A minibinder for an HTH tetR-type domain

A binder at this site had to cover exposed hydrocarbon while accommodating the charged and polar groups beside it. The target was an HTH tetR-type domain-containing protein from Steroidobacteraceae, and its site placed isoleucine, leucine and alanine among arginines and a stretch of serine and threonine. All structures here were predicted, and the binding outcomes were computed from their interfaces rather than measured.

Target sequence: MARPIIASDEEILQAAHRVLDRRGPDAFSIAEVAAEAGLSRATIILRFRSTSALKLTLLTQVVQHFAAAIAQVPKPKGGDGLLHIAAFIGTHLHSRESSAKFFARYNANLQDPELTDLEHKRGKILLDAISAVMPKVAIEHDAAVRAFLSQLTGNIIAWLATDDQDSRRYLVLRTRDWLQLAGIRFSEELVKEFTAGSTAPIKKTSASTPARSAPRAKRRSN

Starting binder, 85 residues: MLTPEERRQALLAELVDAARRLIAALRDGSLDERKRALRAFLSVVARIRDRDELRSLLEEIKDVVGDSDEFDDVVELAEEMADED

Modelled complex:
């Protein structure tokens, strides 16, 4: 039995998210969404206009949720802020399967001109978060921000090739290695917090001081 | 009395007009406008009983109506309706 008059746009969008997750971007279709939602193809077309418009709405929701989530990440200046960002990203990529699906969708979106702008917006949200906490270093600020993103992205891909089930621990440890190379100070207690069991947040002790810092690096001064 | 070719050209013109109106309604119209435009389009499709003729006409109007995802989705809907016999 079709439910066109009582199905909300949000119910249809949730069905569309399930189809996209199950089928991947290449097999995504209004026919599959209609079947998943228990509605006619005509109803989906009338409500959402087209397959492309539906995909655009779905990605807009993803970007909005990402922006809201990263806004809640603690952002102390310096290496600890960068570690919080790495831990956040690792927590969001909580399984190898979900990460593989994320990258499949990401690559498909970059090949679609209408979706590319939204993926760039998602990327800018992350870059802005990194920029807000990046300390002075030996290279120009924007270059340091891009370098941090590159190590983070590269280590996500590398993690997919490992047997390690703990994406947060992996990314935090690789980020610590990068911070040491870059000469950026960070709290070893924070690293321990993010890597101790990784699936449950560990309360940071109030007695901790930076246990270790990488060699100090000056980027530039007037 | 129309020849077969004259009837085909009349159907083509009707399909082009109905498809353009439907795409415009999908882009800029209210839900009620979209419903009316969809009914009008499917009414023309229903009068084309030969599946091969319908497919041929839908392919031909693509060049006139233009490439769009709205058009592609509408064509798939028309073909689904034609298969419901």
């Amino acid at each position: 039995m079709a439910r066109p008059i009582i199905a909300s746009d949000e119910e249809i969008l949730q069905a569309a998210h399930r189809v996209l997750d199950r089928r991947g971007p290449d097999a995504f279709s209004i026919a599959e969404v209609a079947a998943e939602a228990g509605l006619s193809r005509a109803t989906i077309i009338l409500r959402f206009r087209s397959t492309s418009a539906l995909k655009l709405t779905l990605l807009t929701q993803v970007v909005q949720h990402f922006a809201a989530a990263i806004a809640q990440v603690p952002k102390p200046k310096g290496g600890d802020g960068l570690l919080h960002i790495a831990a956040f990203i690792g927590t969001h990529l909580h399984s190898r399967e979900s990460s593989a699906k994320f990258f499949a969708r990401y690559n498909a979106n970059l090949q679609d001109p209408e979706l590319t702008d939204l993926e760039h917006k998602r990327g800018k949200i992350l870059l802005d978060a990194i920029s807000a906490v990046m300390p002075k270093v030996a290279i120009e600020h924007d270059a340091a921000v891009r370098a941090f993103l590159s190590q983070l992205t590269g280590n996500i891909i590398a993690w997919l090739a490992t047997d390690d089930q703990d994406s947060r621990r992996y990314l935090v440890l690789r980020t610590r290695d990068w911070l040491q190379l870059a000469g950026i100070r960070f709290s070893e207690e924070l690293v321990k917090e993010f890597t101790a069991g990784s699936t449950a947040p560990i309360k940071k002790t109030s007695a901790s001081t930076p246990a270790r810092s990488a060699p100090r690096a000056k980027r530039r001064s007037n | 009395m129309l020849t077969p070719e004259e009837r085909r050209q009349a159907l083509l013109a009707e399909l082009v007009d109905a498809a353009r109106r439907l795409i415009a309604a999908l882009r800029d119209g209210s839900l009620d406008e979209r419903k009316r435009a969809l009914r009008a389009f499917l009414s023309v499709v229903a009068r084309i009983r030969d599946r091969d003729e319908l497919r041929s006409l839908l392919e031909e109007i693509k060049d006139v109506v233009g490439d769009s995802d709205e058009f592609d989705d509408v064509v798939e809907l028309a073909e689904e309706m034609a298969d419901e016999d």

Every swap was made in the binder, and each design was built on and compared with the running best, initially this starting sequence.

Asp73Leu replaced a helix 4 aspartate that lay against target Ile30, Ile45 and Ser50 and hydrogen-bonded to the backbone and side chain of target Thr51. It was predicted to impair binding severely. No reliable pose emerged, probably because a leucine side chain cannot accept hydrogen bonds.

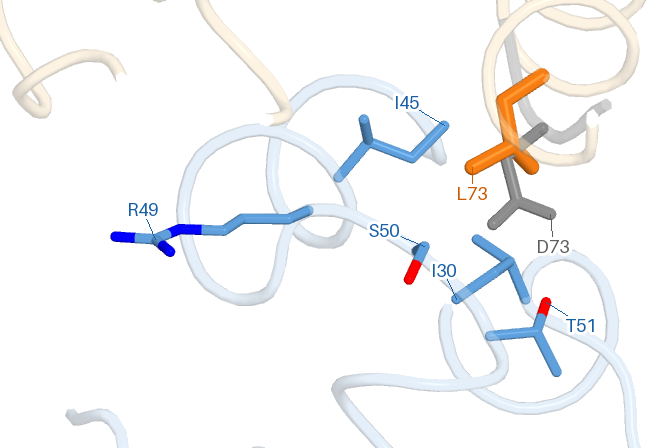
Asp73Leu, with the old side chain gray, the new one orange, and target Ile30, Ile45, Arg49, Ser50 and Thr51 blue. Each close-up shows one of several predicted models, with close polar atoms joined by dashes; a bond that most other predictions lack is treated as absent in the text.

Leu26Ala shortened a helix 1 residue that rested on target Ile45 and Arg49. The predicted effect was negative. The backbones of binder Ala26 and Gly29 bonded to target Arg49, but this apparently did not repay the packing lost here and elsewhere.

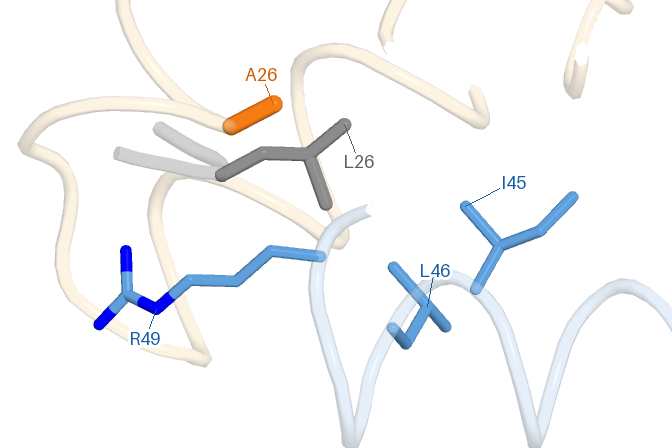
Leu26Ala beside target Ile45, Leu46 and Arg49.

Asp69Thr changed a helix 4 residue that touched and hydrogen-bonded to target Ser52. Predicted binding was essentially unchanged, and the swap was not kept. Threonine preserved the bond and also reached target Ser50 and Thr51, while binder Leu77 lost contact with target Arg41. The charge at position 69 therefore seemed dispensable.

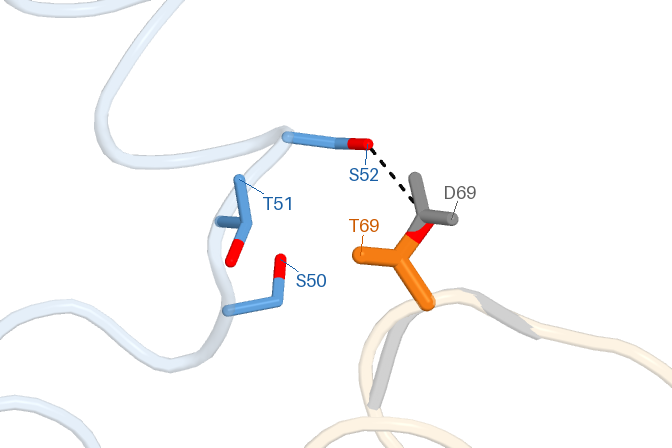
Asp69Thr with target Ser50, Thr51 and Ser52.

Leu26Tyr, Leu31Tyr and Glu76Val came together. Between them the leucines had covered target Ile45, Leu46 and Arg49, while the glutamate formed a salt bridge with target Arg41. The predicted effect was strongly negative, and the binder could not be placed with confidence. Bulky rings or the lost charge could have been responsible.

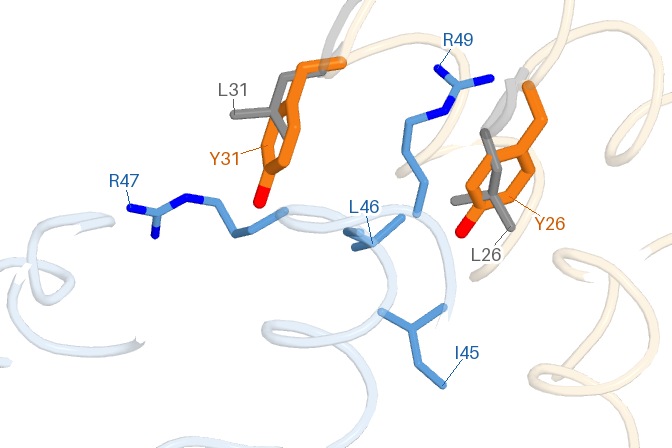
Leu26Tyr and Leu31Tyr near target Ile45, Leu46, Arg47 and Arg49.

Asp73Tyr put an aromatic ring in place of the carboxylate bonded to target Thr51. This was predicted to impair binding greatly, leaving no dependable pose. Tyrosine's hydroxyl was evidently no substitute, which together with the leucine result suggested a need for a compact hydrogen-bond acceptor.

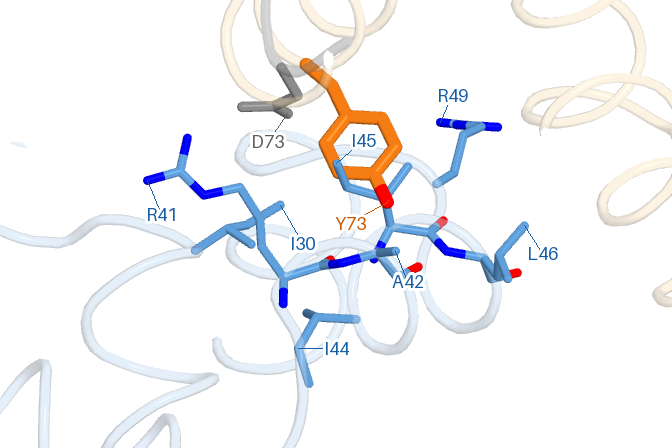
Asp73Tyr laid onto the earlier design's pose, among target residues including Ile30, Arg41, Ile45 and Arg49.

Another design combined Lys35Ile, Glu70Ser and Leu77Tyr. The lysine had grazed target Leu46, the glutamate had paired with target Arg49, and the leucine had sat on target Arg41, Ala42 and Ile45. The predicted effect was sharply negative. Binder Ile35 settled against target Leu46, but Ser70 lost the salt bridge and Tyr77 left target Ile45. Either loss may have mattered.

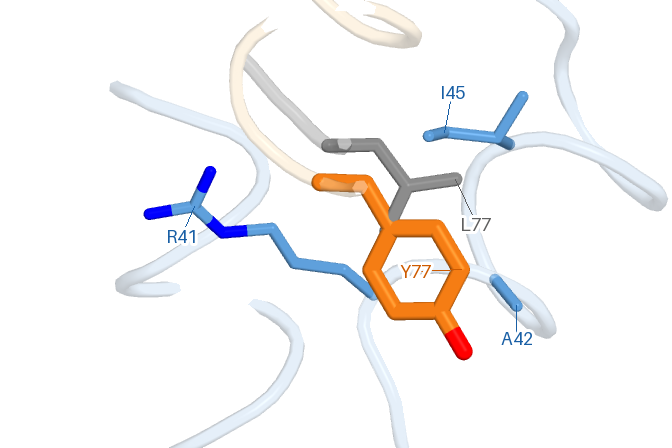
Leu77Tyr with target Arg41, Ala42 and Ile45.

Leu38Lys altered a helix 2 residue in contact with target Leu46. It was predicted to impair binding heavily. The model settled on no clear arrangement, plausibly because burying a charge against leucine means stripping away its water without supplying a partner.

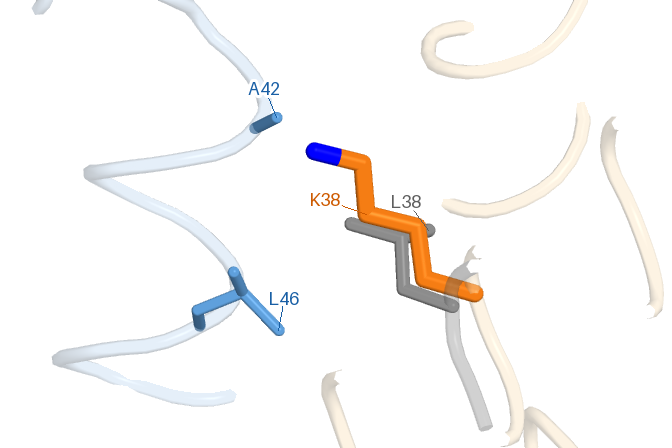
Leu38Lys next to target Ala42 and Leu46.

Leu26Val, Glu76Val and Leu77Phe changed leucines that shared target Ile45, along with a salt-bridge partner of target Arg41. A large negative effect was predicted, with no trustworthy pose. Altered packing and lost charge were both possible causes.

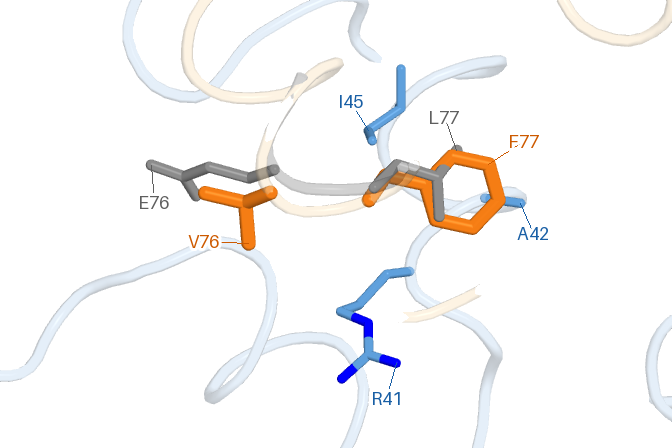
Leu77Phe and Glu76Val near target Arg41, Ala42 and Ile45.

Leu31Pro replaced a helix 2 leucine that leaned on target Leu46. The swap was predicted to impair binding. Proline made no lasting target contact, and binder Arg34 also stopped packing against that target leucine. Lacking an amide hydrogen, proline may additionally have disturbed the local backbone.

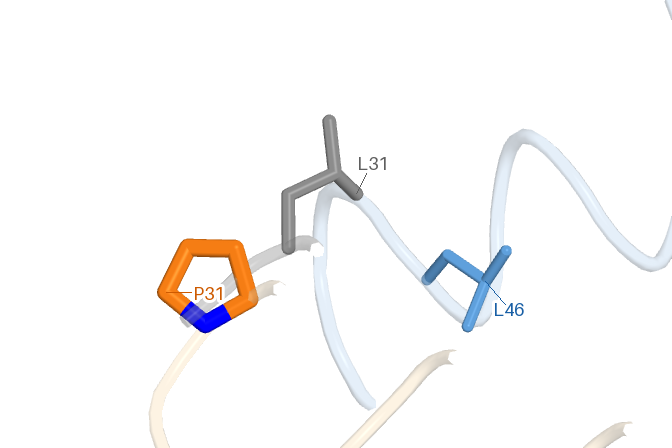
Leu31Pro beside target Leu46.

Leu77Phe alone enlarged the residue lying over target Arg41, Ala42 and Ile45. Its predicted effect was strongly negative. The ring kept those neighbours and binder Leu38 gained target Ala42, but binder Asp73 lost target Ile45 and binder Glu76 lost its salt bridge and backbone bond to target Arg41. The extra bulk probably displaced the surrounding contacts.

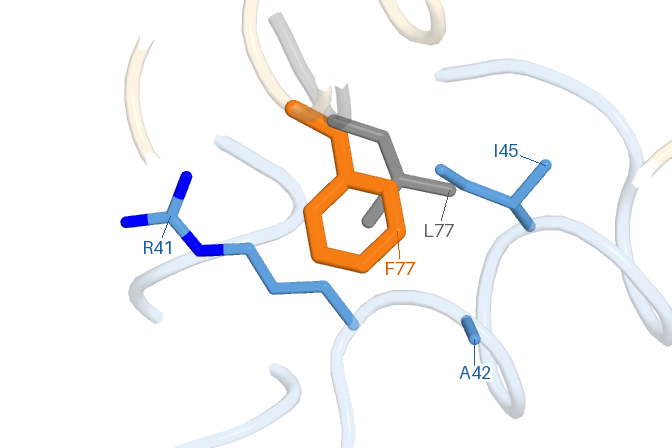
Leu77Phe with target Arg41, Ala42 and Ile45.

Leu26Phe, Arg27Pro and Leu77Ile replaced the leucines on target Ile45 and an arginine that brushed target Arg49. Together they were predicted to impair binding severely. Binder Phe26 added target Leu46, the backbones at 26 and 27 bonded to target Arg49, and Ile77 kept leucine's partners. However, binder Asp73 lost target Ile30 and binder Glu76 lost its backbone bond to target Arg41. These modest shifts did not explain so large a drop.

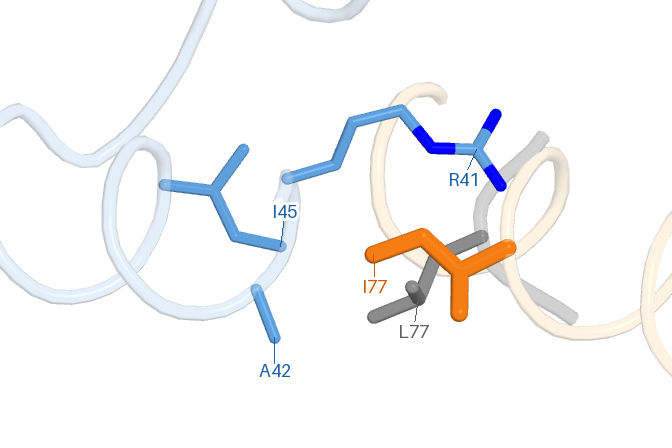
Leu77Ile against target Arg41, Ala42 and Ile45.

Lys35Tyr changed a helix 2 residue that only skimmed target Leu46. The predicted effect was about neutral, so lysine stayed. Tyrosine lay against that leucine, suggesting that this peripheral position had room for a ring but gained little from it.

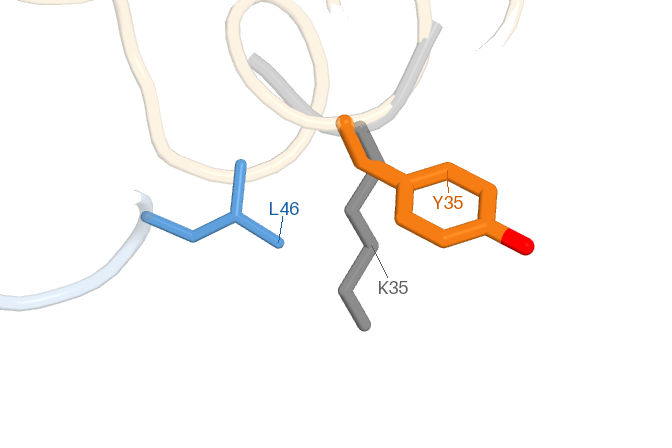
Lys35Tyr beside target Leu46.

Leu31Ile and Lys35Leu, both near target Leu46, were joined by Leu77Ile over target Arg41, Ala42 and Ile45. The design was predicted to impair binding greatly, and its placement was uncertain. Isoleucine branches closer to the backbone than leucine and may have fitted poorly, though no single swap could be blamed.

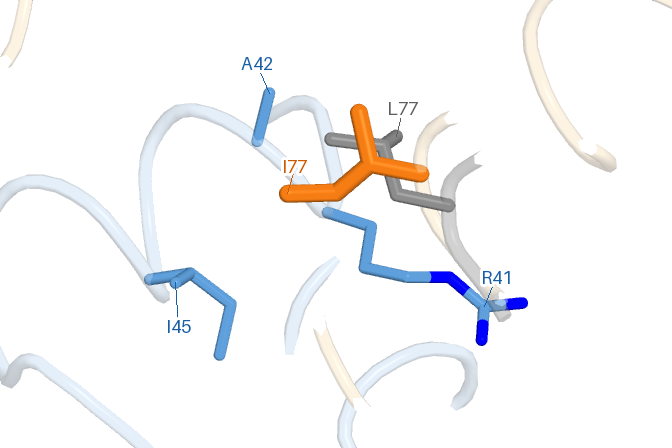
Leu77Ile with target Arg41, Ala42 and Ile45.

Arg27Gln, Leu38Ile and Leu77Phe altered a glancing contact with target Arg49 and the packing around target Leu46 and Ile45. The predicted effect was very negative, with no convincing pose. Phenylalanine at 77 had been damaging alone and might have sufficed here.

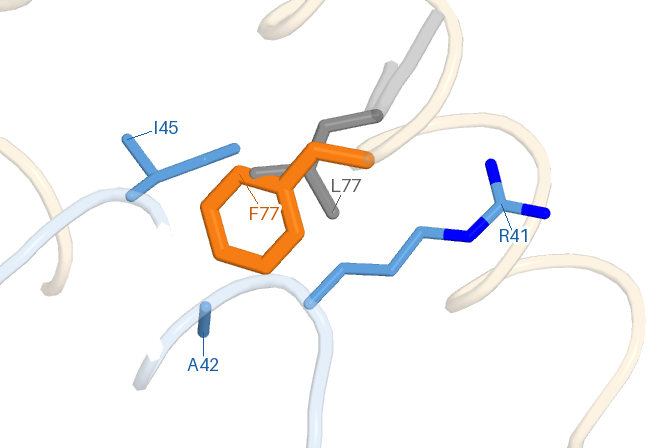
Leu77Phe near target Arg41, Ala42 and Ile45.

Arg34Lys exchanged a helix 2 arginine that lay along target Leu46 and hydrogen-bonded to its backbone. It was predicted to impair binding sharply. Lysine hardly reached that leucine, the bond disappeared, and binder Leu31 lost its contact there too. Since the charge was conserved, arginine's reach and hydrogen-bonding geometry were probably what counted.

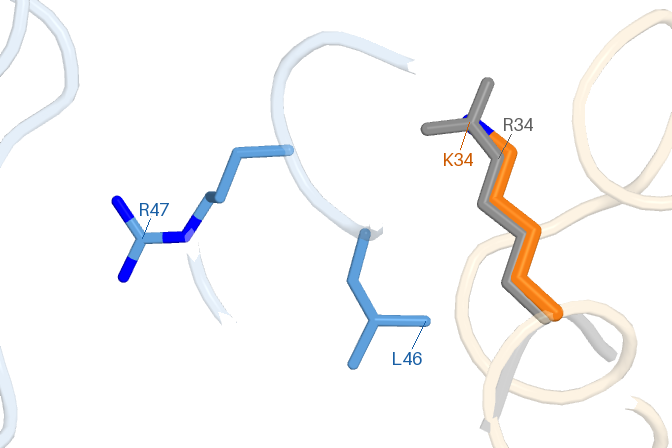
Arg34Lys with target Leu46 and Arg47.

Leu38Trp, Asp69Ser and Glu80Lys changed residues that met target Leu46, Ser52 and Arg41, respectively. The predicted effect was strongly negative, and no pose was secure. Tryptophan may have crowded the interface, and lysine at 80 may have repelled the arginine that glutamate had attracted.

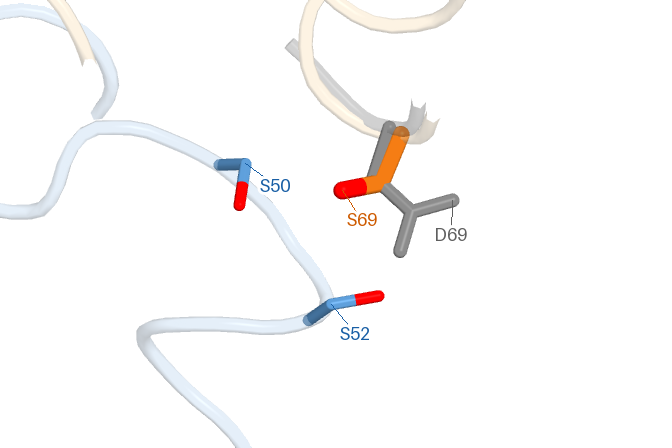
Asp69Ser laid onto the earlier design's pose, near target Ser50 and Ser52.

Asp69Ser by itself changed the residue bonded to target Ser52. It was predicted to improve binding, and this design became the running best. Serine kept the old contacts and added hydrogen bonds to the backbone of target Thr51 and Ser52. Its small side chain probably allowed an approach that aspartate and branched threonine did not. The preceding loss thus pointed to the accompanying swaps.

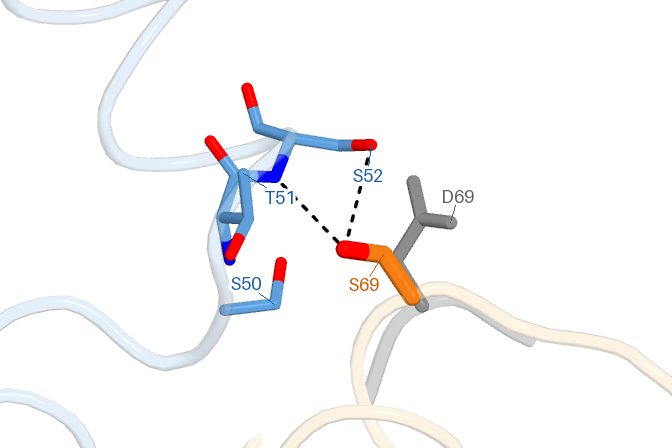
Asp69Ser with target Ser50, Thr51 and Ser52.

With Ser69 carried forward, Ala19Val in helix 1 and Phe71Met and Val74Leu in helix 4 changed residues that had no persistent target contact. The predicted effect was positive, and all were kept. Only Leu74 reached the target, lightly touching its Ile45, so contacts explained little. Better packing within the binder was a possibility, but no swap was tested separately.

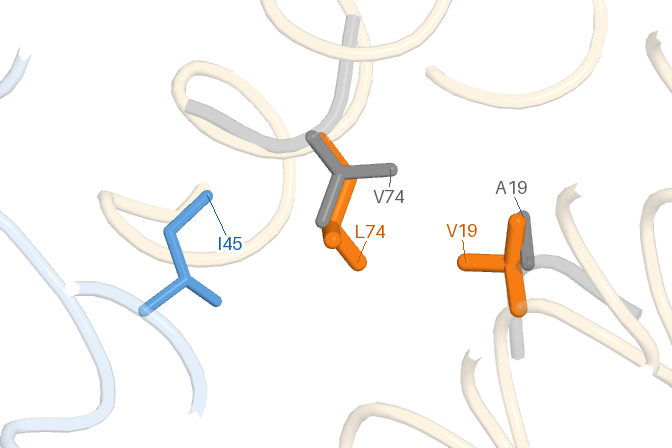
Val74Leu and Ala19Val with target Ile45.

The overall best design carried Ala19Val, Asp69Ser, Phe71Met and Val74Leu. These swaps were predicted to improve binding greatly over the start, and the interface was modelled with confidence.

Final sequence: MLTPEERRQALLAELVDAVRRLIAALRDGSLDERKRALRAFLSVVARIRDRDELRSLLEEIKDVVGDSSEMDDLVELAEEMADED

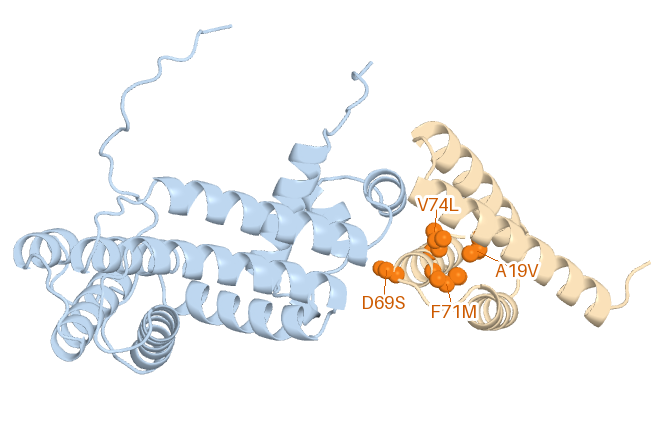
The whole final complex, with the target pale blue, the binder pale orange and side chains differing from the start as orange spheres.

The predictions favored a binder that covered target Ile45 and Leu46 with leucines at 26, 31, 38 and 77. Polar anchors bordered this patch: binder Arg34 held the backbone of target Leu46, binder Asp73 held target Thr51, and a small serine at 69 reached the backbone of target Thr51 and Ser52. Binder Glu76 and Glu80 paired with target Arg41, although neither was varied alone. Position 35 tolerated a ring, and the salt bridge from binder Glu70 to target Arg49 was absent from the best design. The predictions disfavored hydrophobic or aromatic residues at 73, a ring at 77, lysine at 34 or 38, alanine at 26 and proline at 31.